Client: The target is pyridoxamine 5'-phosphate oxidase from Actinomycetes.

Target sequence: MIRALDEQQSYELLSTTTIGRIGFVHEDRVQILPVNFAVSGHDLLLRTAPDGVLAALTSEPLPVAFEVDYHDPLGNTAWSVLLHGPLSRVPDDEAAGDAARVHPWAGEDRSLPLSFRIESITGRTVRRDQFRGAD

Starting minibinder sequence: QKFNISYDDAKFLFNIANIIFKIFKKILKELKEKLEKNKKNKKDDDDDDDEEEELEYIIYIVQQILRKIAMLKIELKEIIEELQ

Computed backbone of the complex, before any changes:
Amino acid sequence: MIRALDEQQSYELLSTTTIGRIGFVHEDRVQILPVNFAVSGHDLLLRTAPDGVLAALTSEPLPVAFEVDYHDPLGNTAWSVLLHGPLSRVPDDEAAGDAARVHPWAGEDRSLPLSFRIESITGRTVRRDQFRGAD
Amino acid sequence: QKFNISYDDAKFLFNIANIIFKIFKKILKELKEKLEKNKKNKKDDDDDDDEEEELEYIIYIVQQILRKIAMLKIELKEIIEELQ
Repeated sequence: MIRALDEQQSYELLSTTTIGRIGFVHEDRVQILPVNFAVSGHDLLLRTAPDGVLAALTSEPLPVAFEVDYHDPLGNTAWSVLLHGPLSRVPDDEAAGDAARVHPWAGEDRSLPLSFRIESITGRTVRRDQFRGAD
Repeated sequence: QKFNISYDDAKFLFNIANIIFKIFKKILKELKEKLEKNKKNKKDDDDDDDEEEELEYIIYIVQQILRKIAMLKIELKEIIEELQ
């Protein structure tokens, strides 16, 4: 059974996870890359290789999809959160003025910090019917 | 499997879960700040590496707890809505 989550539930689940998948179009093909991220308000913070495709594509804001999910095999439940919005480079003044954000990135000298603005958030849960019991 | 609980009990448990969720979110924030502080003060010393690994593991555990509470809150809210 699939059920819709409200916005608060979706943000709460999103905040419990650190790995997701970013989807974008490159050369007329859909690309999907796994990324580490952190939630900061209505943004996701992530890093990318400075010589990689995301670094090249984010010279201007890039429309992307972002997906996070979890599967609990013991409970036979899963949830997913789908996000849409632009991915942009972090302005130099924000990177310099936010020591907490800069510090996690300092351990990887060659990574480029990016910020994703959450413009839409859609959450769902899925459960196997045999765990619901009879209605 | 659903619990057979009253409407008032479900609401009480939901309220408690919300409080606990907020507490663990605060703990997670403080742990992440401590990890960042330790990385700034990192020295070439094996003891510092062990402390960093222990802190990262605790953060992972707190994240797992937060996820379980968030999923429980979703189930409790469904129960509350069914019993209305």

Consultant: All structures and binding outcomes here are computed rather than measured.

Client: Does the binder variant with L66R and K73Q retain, exceed or fall short of the starting design's binding?

Consultant: It is predicted to fall far short, with no reliable pose. In the binder's second helix, L66 grazes target T16 and K73 forms a salt bridge with target E12. Glutamine cannot supply that charge, and arginine may fit poorly beside T16, but their effects cannot be separated.

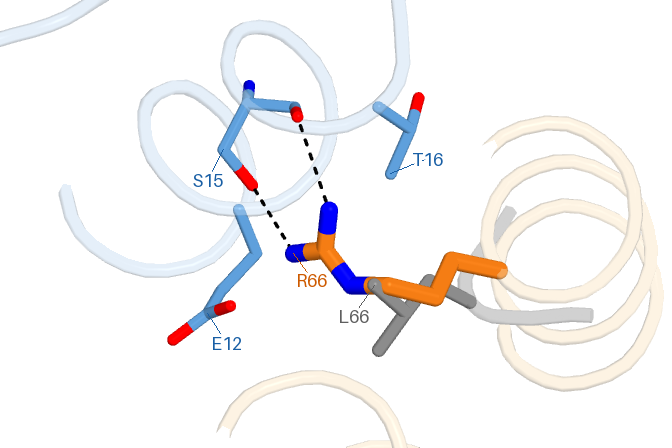
L66R beside target E12, S15 and T16, with the old side chain gray, the new one orange and target residues blue. Only one of the repeated predictions is pictured each time, with dashes for its possible hydrogen bonds; the description keeps to bonds found in a majority of the models.

Client: Are Q63E and I74P bad news for binding?

Consultant: Yes, predicted binding suffers badly, and no dependable pose emerges. Binder Q63 only brushes target T16 and T18, whereas I74 nestles against target L5, Q9 and L13. Proline shrinks that hydrophobic contact and tends to break helices, making it the likelier cause.

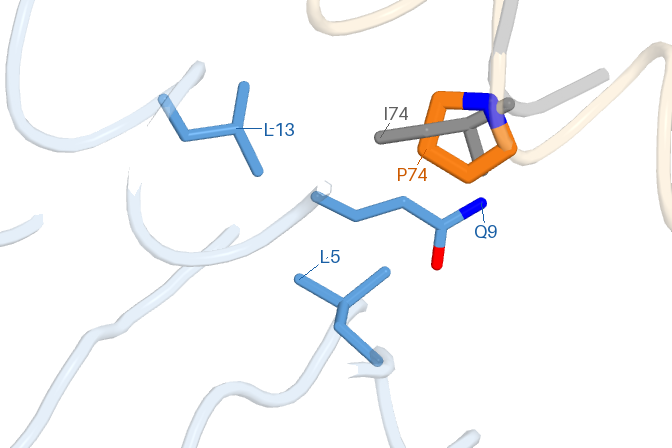
I74P with target L5, Q9 and L13.

Client: Which direction does binding move with Q63L and R67L?

Consultant: Upward in the prediction, so this variant becomes the running best. Binder L63 rests more firmly on target T16 than glutamine does. L67 gives up arginine's hydrogen bond to the T16 backbone but still lies against target T16, Y70 and W79. Leucines plausibly suit this methyl group and these aromatic rings, although binder E36 and K39 lose contacts with target A100 and H103.

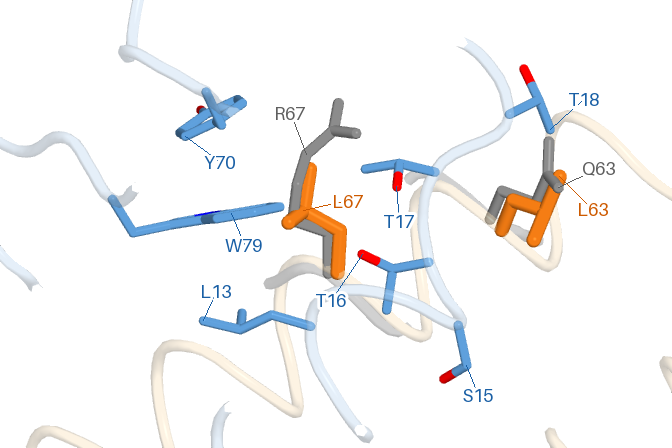
R67L and Q63L around target T16, T17, T18, Y70 and W79.

Client: How do E36I and L67Y compare with the running best?

Consultant: Predicted binding falls short. In the first helix, I36 leans on target R101, which E36 only skims, and Y67 keeps leucine's partners. However, the binder shifts, and its M71 leaves target Y70 and W79. The larger ring may displace it, at a cost that a new salt bridge from binder E33 to R101 apparently cannot repay.

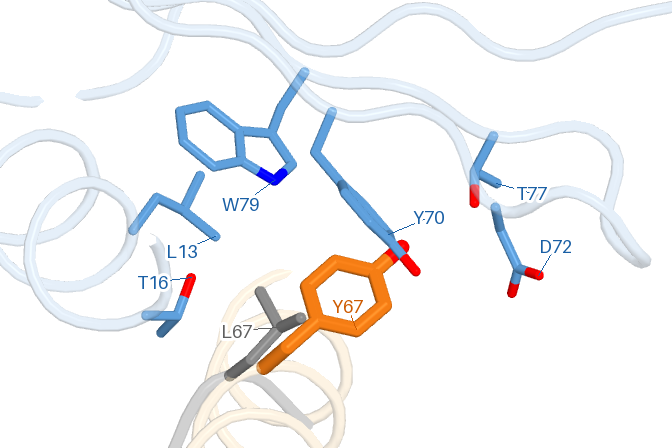
L67Y among target T16, Y70, D72 and W79.

Client: Do E78Q and E82D hurt binding?

Consultant: No, predicted binding is about level, and the running best stands. Binder E78 forms salt bridges with target R3 and R127, while Q78 still lies along R3 and hydrogen-bonds to it. That may be compensation enough. Position 82 has no lasting target contact with either side chain.

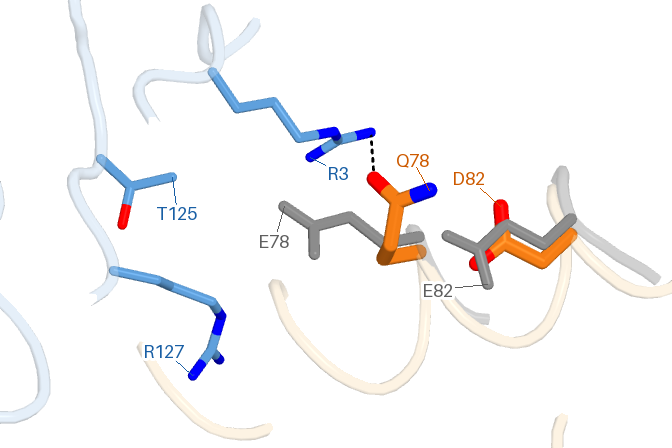
E78Q and E82D with target R3, T125 and R127.

Client: Where does binding go with L63N and I74R?

Consultant: Sharply downward in the prediction, with no trustworthy pose. Binder L63 covers target T16, and I74 sits against target L5 and L13. Both replacements put polar groups in place of hydrophobic contacts, and a charge between two leucines looks especially costly.

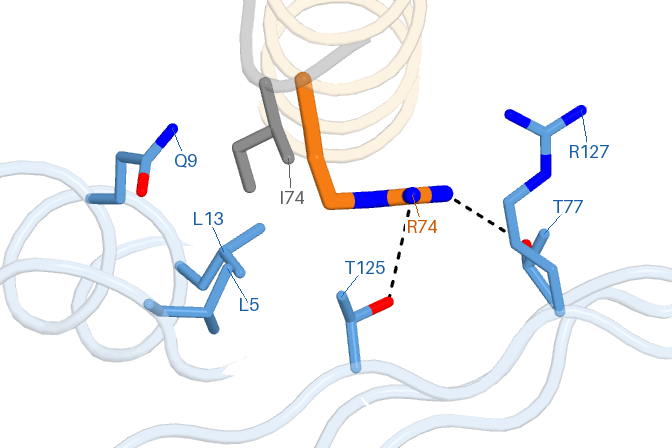
I74R near target L5, Q9, L13 and R127.

Client: Does a variant with L67N and A70K match the running best?

Consultant: It is predicted to fall far short, without a convincing pose. Asparagine offers less nonpolar surface than binder L67 to target T16, Y70 and W79. Binder A70 lightly touches target L13 and T16, where a long, charged lysine may not fit. Either could be responsible.

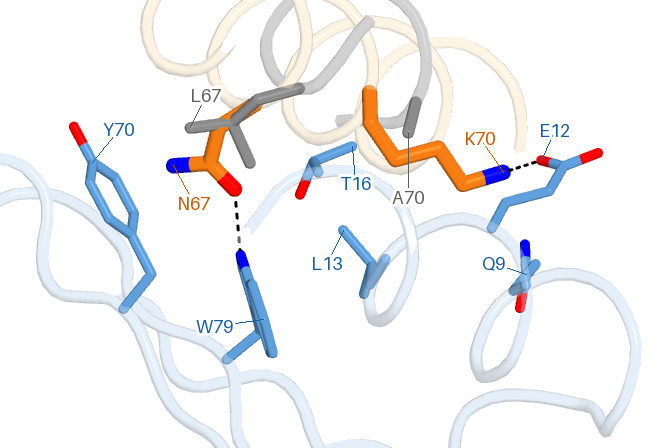
L67N and A70K facing target L13, T16, Y70 and W79.

Client: Are F21L and E75M bad news?

Consultant: Yes, predicted binding drops heavily. Binder L21 still meets target E12, as F21 does, and M75 loses only the faint contact of E75 with target R127. These small contact changes do not explain so large a drop.

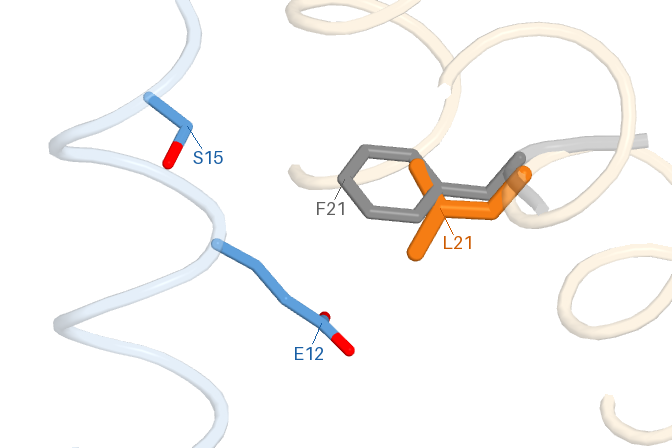
F21L beside target E12 and S15.

Client: Which way does binding move with E36Q and L66N?

Consultant: It is predicted to stay roughly flat, so neither replacement is kept. Before and after, binder position 36 just skims target A100 and R101, and position 66 skims target T16. Such light contacts seem to tolerate neutral polar side chains.

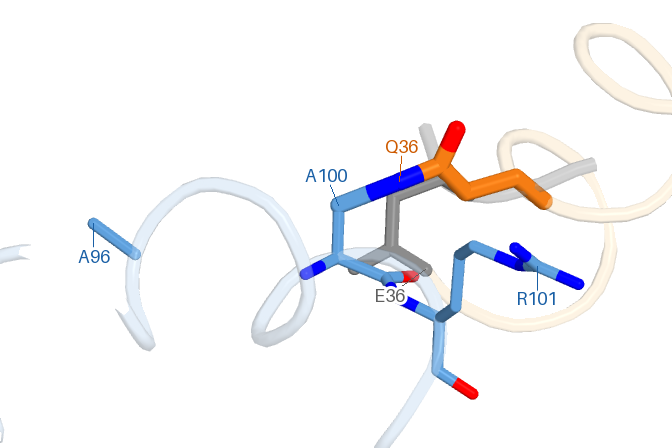
E36Q near target A96, A100 and R101.

Client: Do F21N and L67V retain the binding of the running best?

Consultant: No, predicted binding falls far short, and the pose becomes uncertain. Asparagine removes the broad ring that binder F21 lays against target E12, while valine has less reach than L67 toward target T16, Y70 and W79. Both helices may lose support at once.

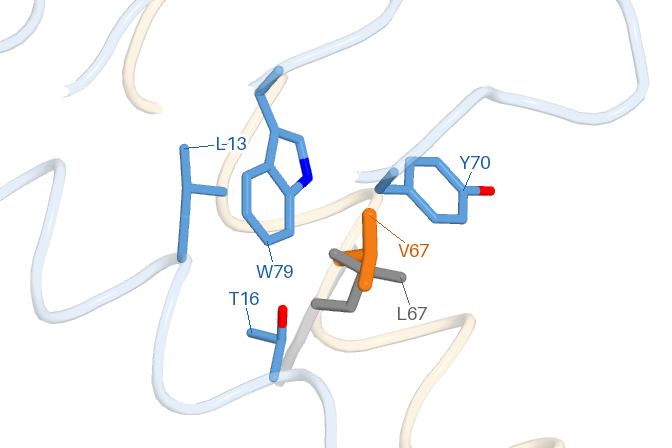
L67V with target L13, T16, Y70 and W79.

Client: Does binding suffer with E33F and L67R?

Consultant: No, the prediction is about neutral, leaving the running best unchanged. Neither E33 nor F33 holds a target contact. Binder R67 meets target T16, Y70 and W79 as leucine does, presumably through its hydrocarbon stem, and binder K25 gains a hydrogen bond to target S15. This hints that Q63L, still present, matters to the earlier gain.

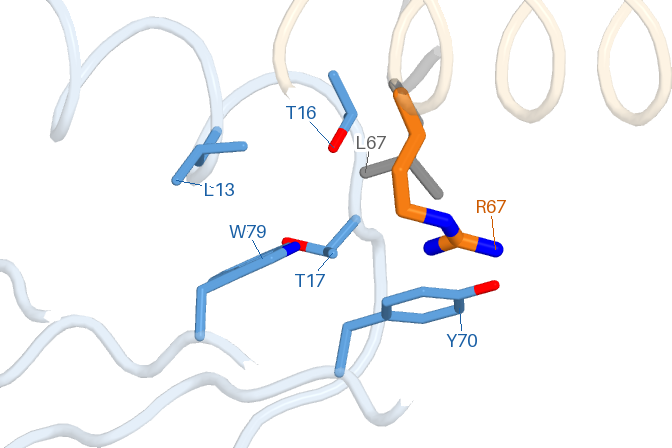
L67R against target T16, Y70 and W79.

Client: In which direction do K25A and L67W take binding?

Consultant: Steeply downward, by prediction. A25 loses lysine's light touch on target S15. W67 keeps leucine's partners and adds target D72, but the binder shifts, its M71 trading target Y70 and T77 for L13. As with tyrosine, a bulky ring at 67 seems to push M71 out of place.

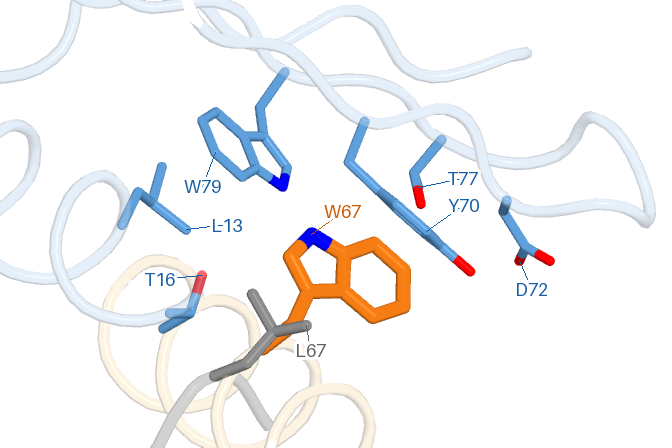
L67W among target T16, Y70, D72, T77 and W79.

Client: Do L67V and K77G exceed, match or trail the running best?

Consultant: They trail it in predicted binding. V67 still reaches target T16, Y70 and W79, though the pose moves and binder K25 hydrogen-bonds to target S15. G77 loses lysine's slight contacts with target D6 and Q9, and may loosen the helix. Since valine allows a pose here, F21N probably contributes to the earlier, larger drop.

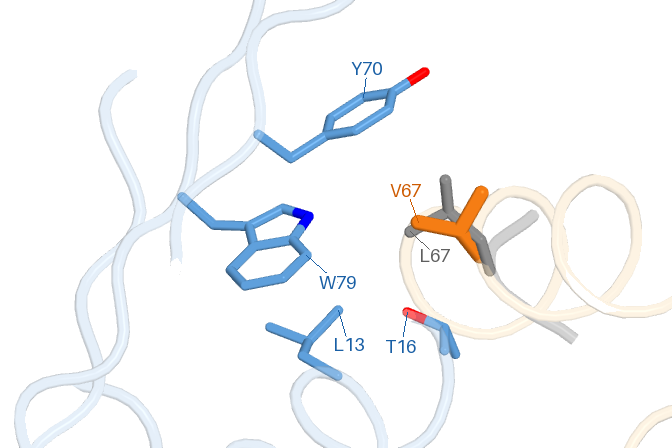
L67V beside target L13, T16, Y70 and W79.

Client: Are F21M and A70L bad for binding?

Consultant: Yes, predicted binding suffers greatly, with no credible pose. Methionine removes the binder's ring from target E12, and leucine may crowd the space where A70 grazes target L13 and T16. Every variant replacing either residue fares badly, though always with a second replacement.

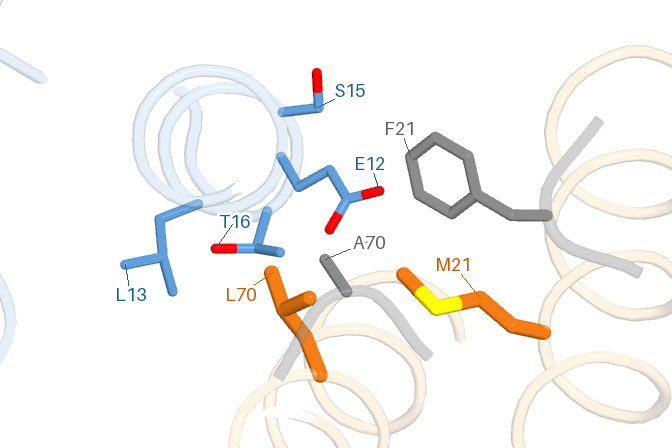
A70L and F21M by target E12, L13, S15 and T16.

Client: Which direction does binding move with K32Q and E33L?

Consultant: Upward in the prediction, making this the new running best. Neither K32 nor E33 holds a steady target contact. Now Q32 lies along target R101, hydrogen-bonds to it, and makes a backbone hydrogen bond with target H103, while L33 also rests on R101. Binder K25, K29 and L35 gain contacts with S15, R101 and H103, respectively. The first helix seems better anchored, though the credit cannot be divided.

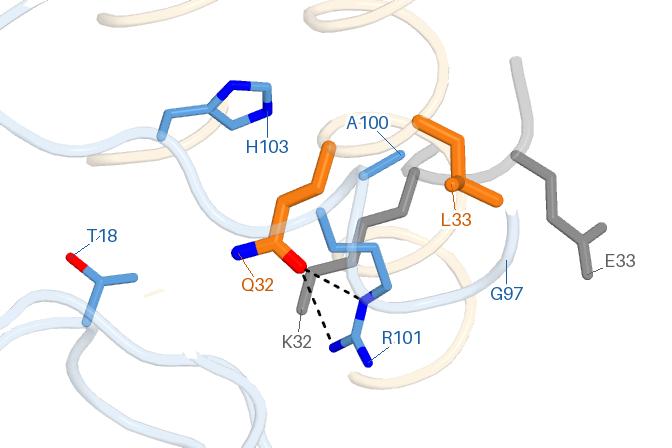
K32Q and E33L near target A100, R101 and H103.

Client: Do K29N and L67R hold on to that binding?

Consultant: No, they are predicted to fall short. Binder K29 forms a salt bridge with target D98 and touches R101, and N29 does neither. Binder K25, L33 and E36 also lose contacts with target S15, R101 and R47, respectively. R67 keeps leucine's partners and is tolerated in an earlier variant, so K29N is the likelier cause.

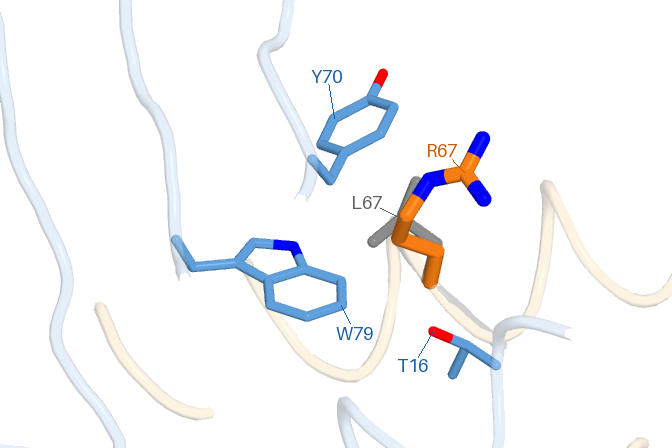
L67R with target T16, Y70 and W79.

Client: Are Q32T and L66G bad news for binding?

Consultant: Yes, predicted binding declines. T32 still touches target R101 but lacks both of glutamine's hydrogen bonds, perhaps being too short. G66 only grazes target T16, on which L66 rests in the running best. Binder F21 and F24 pick up T16 and K39 hydrogen-bonds to H103, but other contacts go, including the salt bridge from binder E36 to target R47.

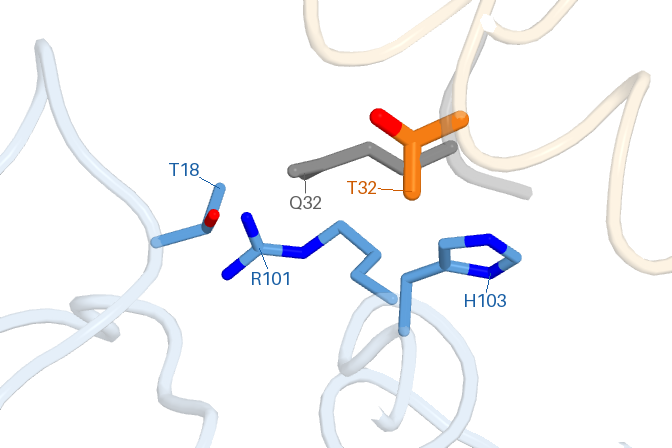
Q32T near target T18, R101 and H103.

Client: Which design is best overall?

Consultant: The one carrying K32Q, E33L, Q63L and R67L, which has a confidently modelled interface and is predicted to bind better than the start.

Final sequence: QKFNISYDDAKFLFNIANIIFKIFKKILKELQLKLEKNKKNKKDDDDDDDEEEELEYIIYIVLQILLKIAMLKIELKEIIEELQ

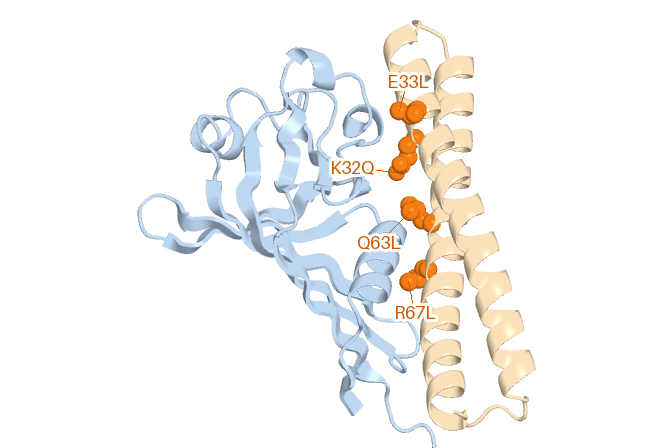
The final complex, with the target pale blue, the binder pale orange and side chains that differ from the start as orange spheres.

Client: So what does this target want from a binder?

Consultant: The predictions favor a hydrophobic face on the second helix, with L63 on target T16, T17 and T18, L67 and M71 against Y70 and W79, and I74 against L5 and L13. Position 67 suits leucine and can accept arginine, and a small residue seems best at 70. Around that face, binder K73, K77 and E78 pair with target E12, D6 and the arginines R3 and R127, although glutamine can serve at 78.

On the first helix, they favor F21 against target E12, K29 for D98, a hydrogen-bonding glutamine at 32 and leucine at 33 for R101, and E36 opposite R47.

Because the replacements come in pairs, individual preferences remain inferences. The predictions argue against large rings or short side chains at 67, bulk at 70, proline or arginine at 74, glycine in the second helix, and giving up F21, K29 or Q32.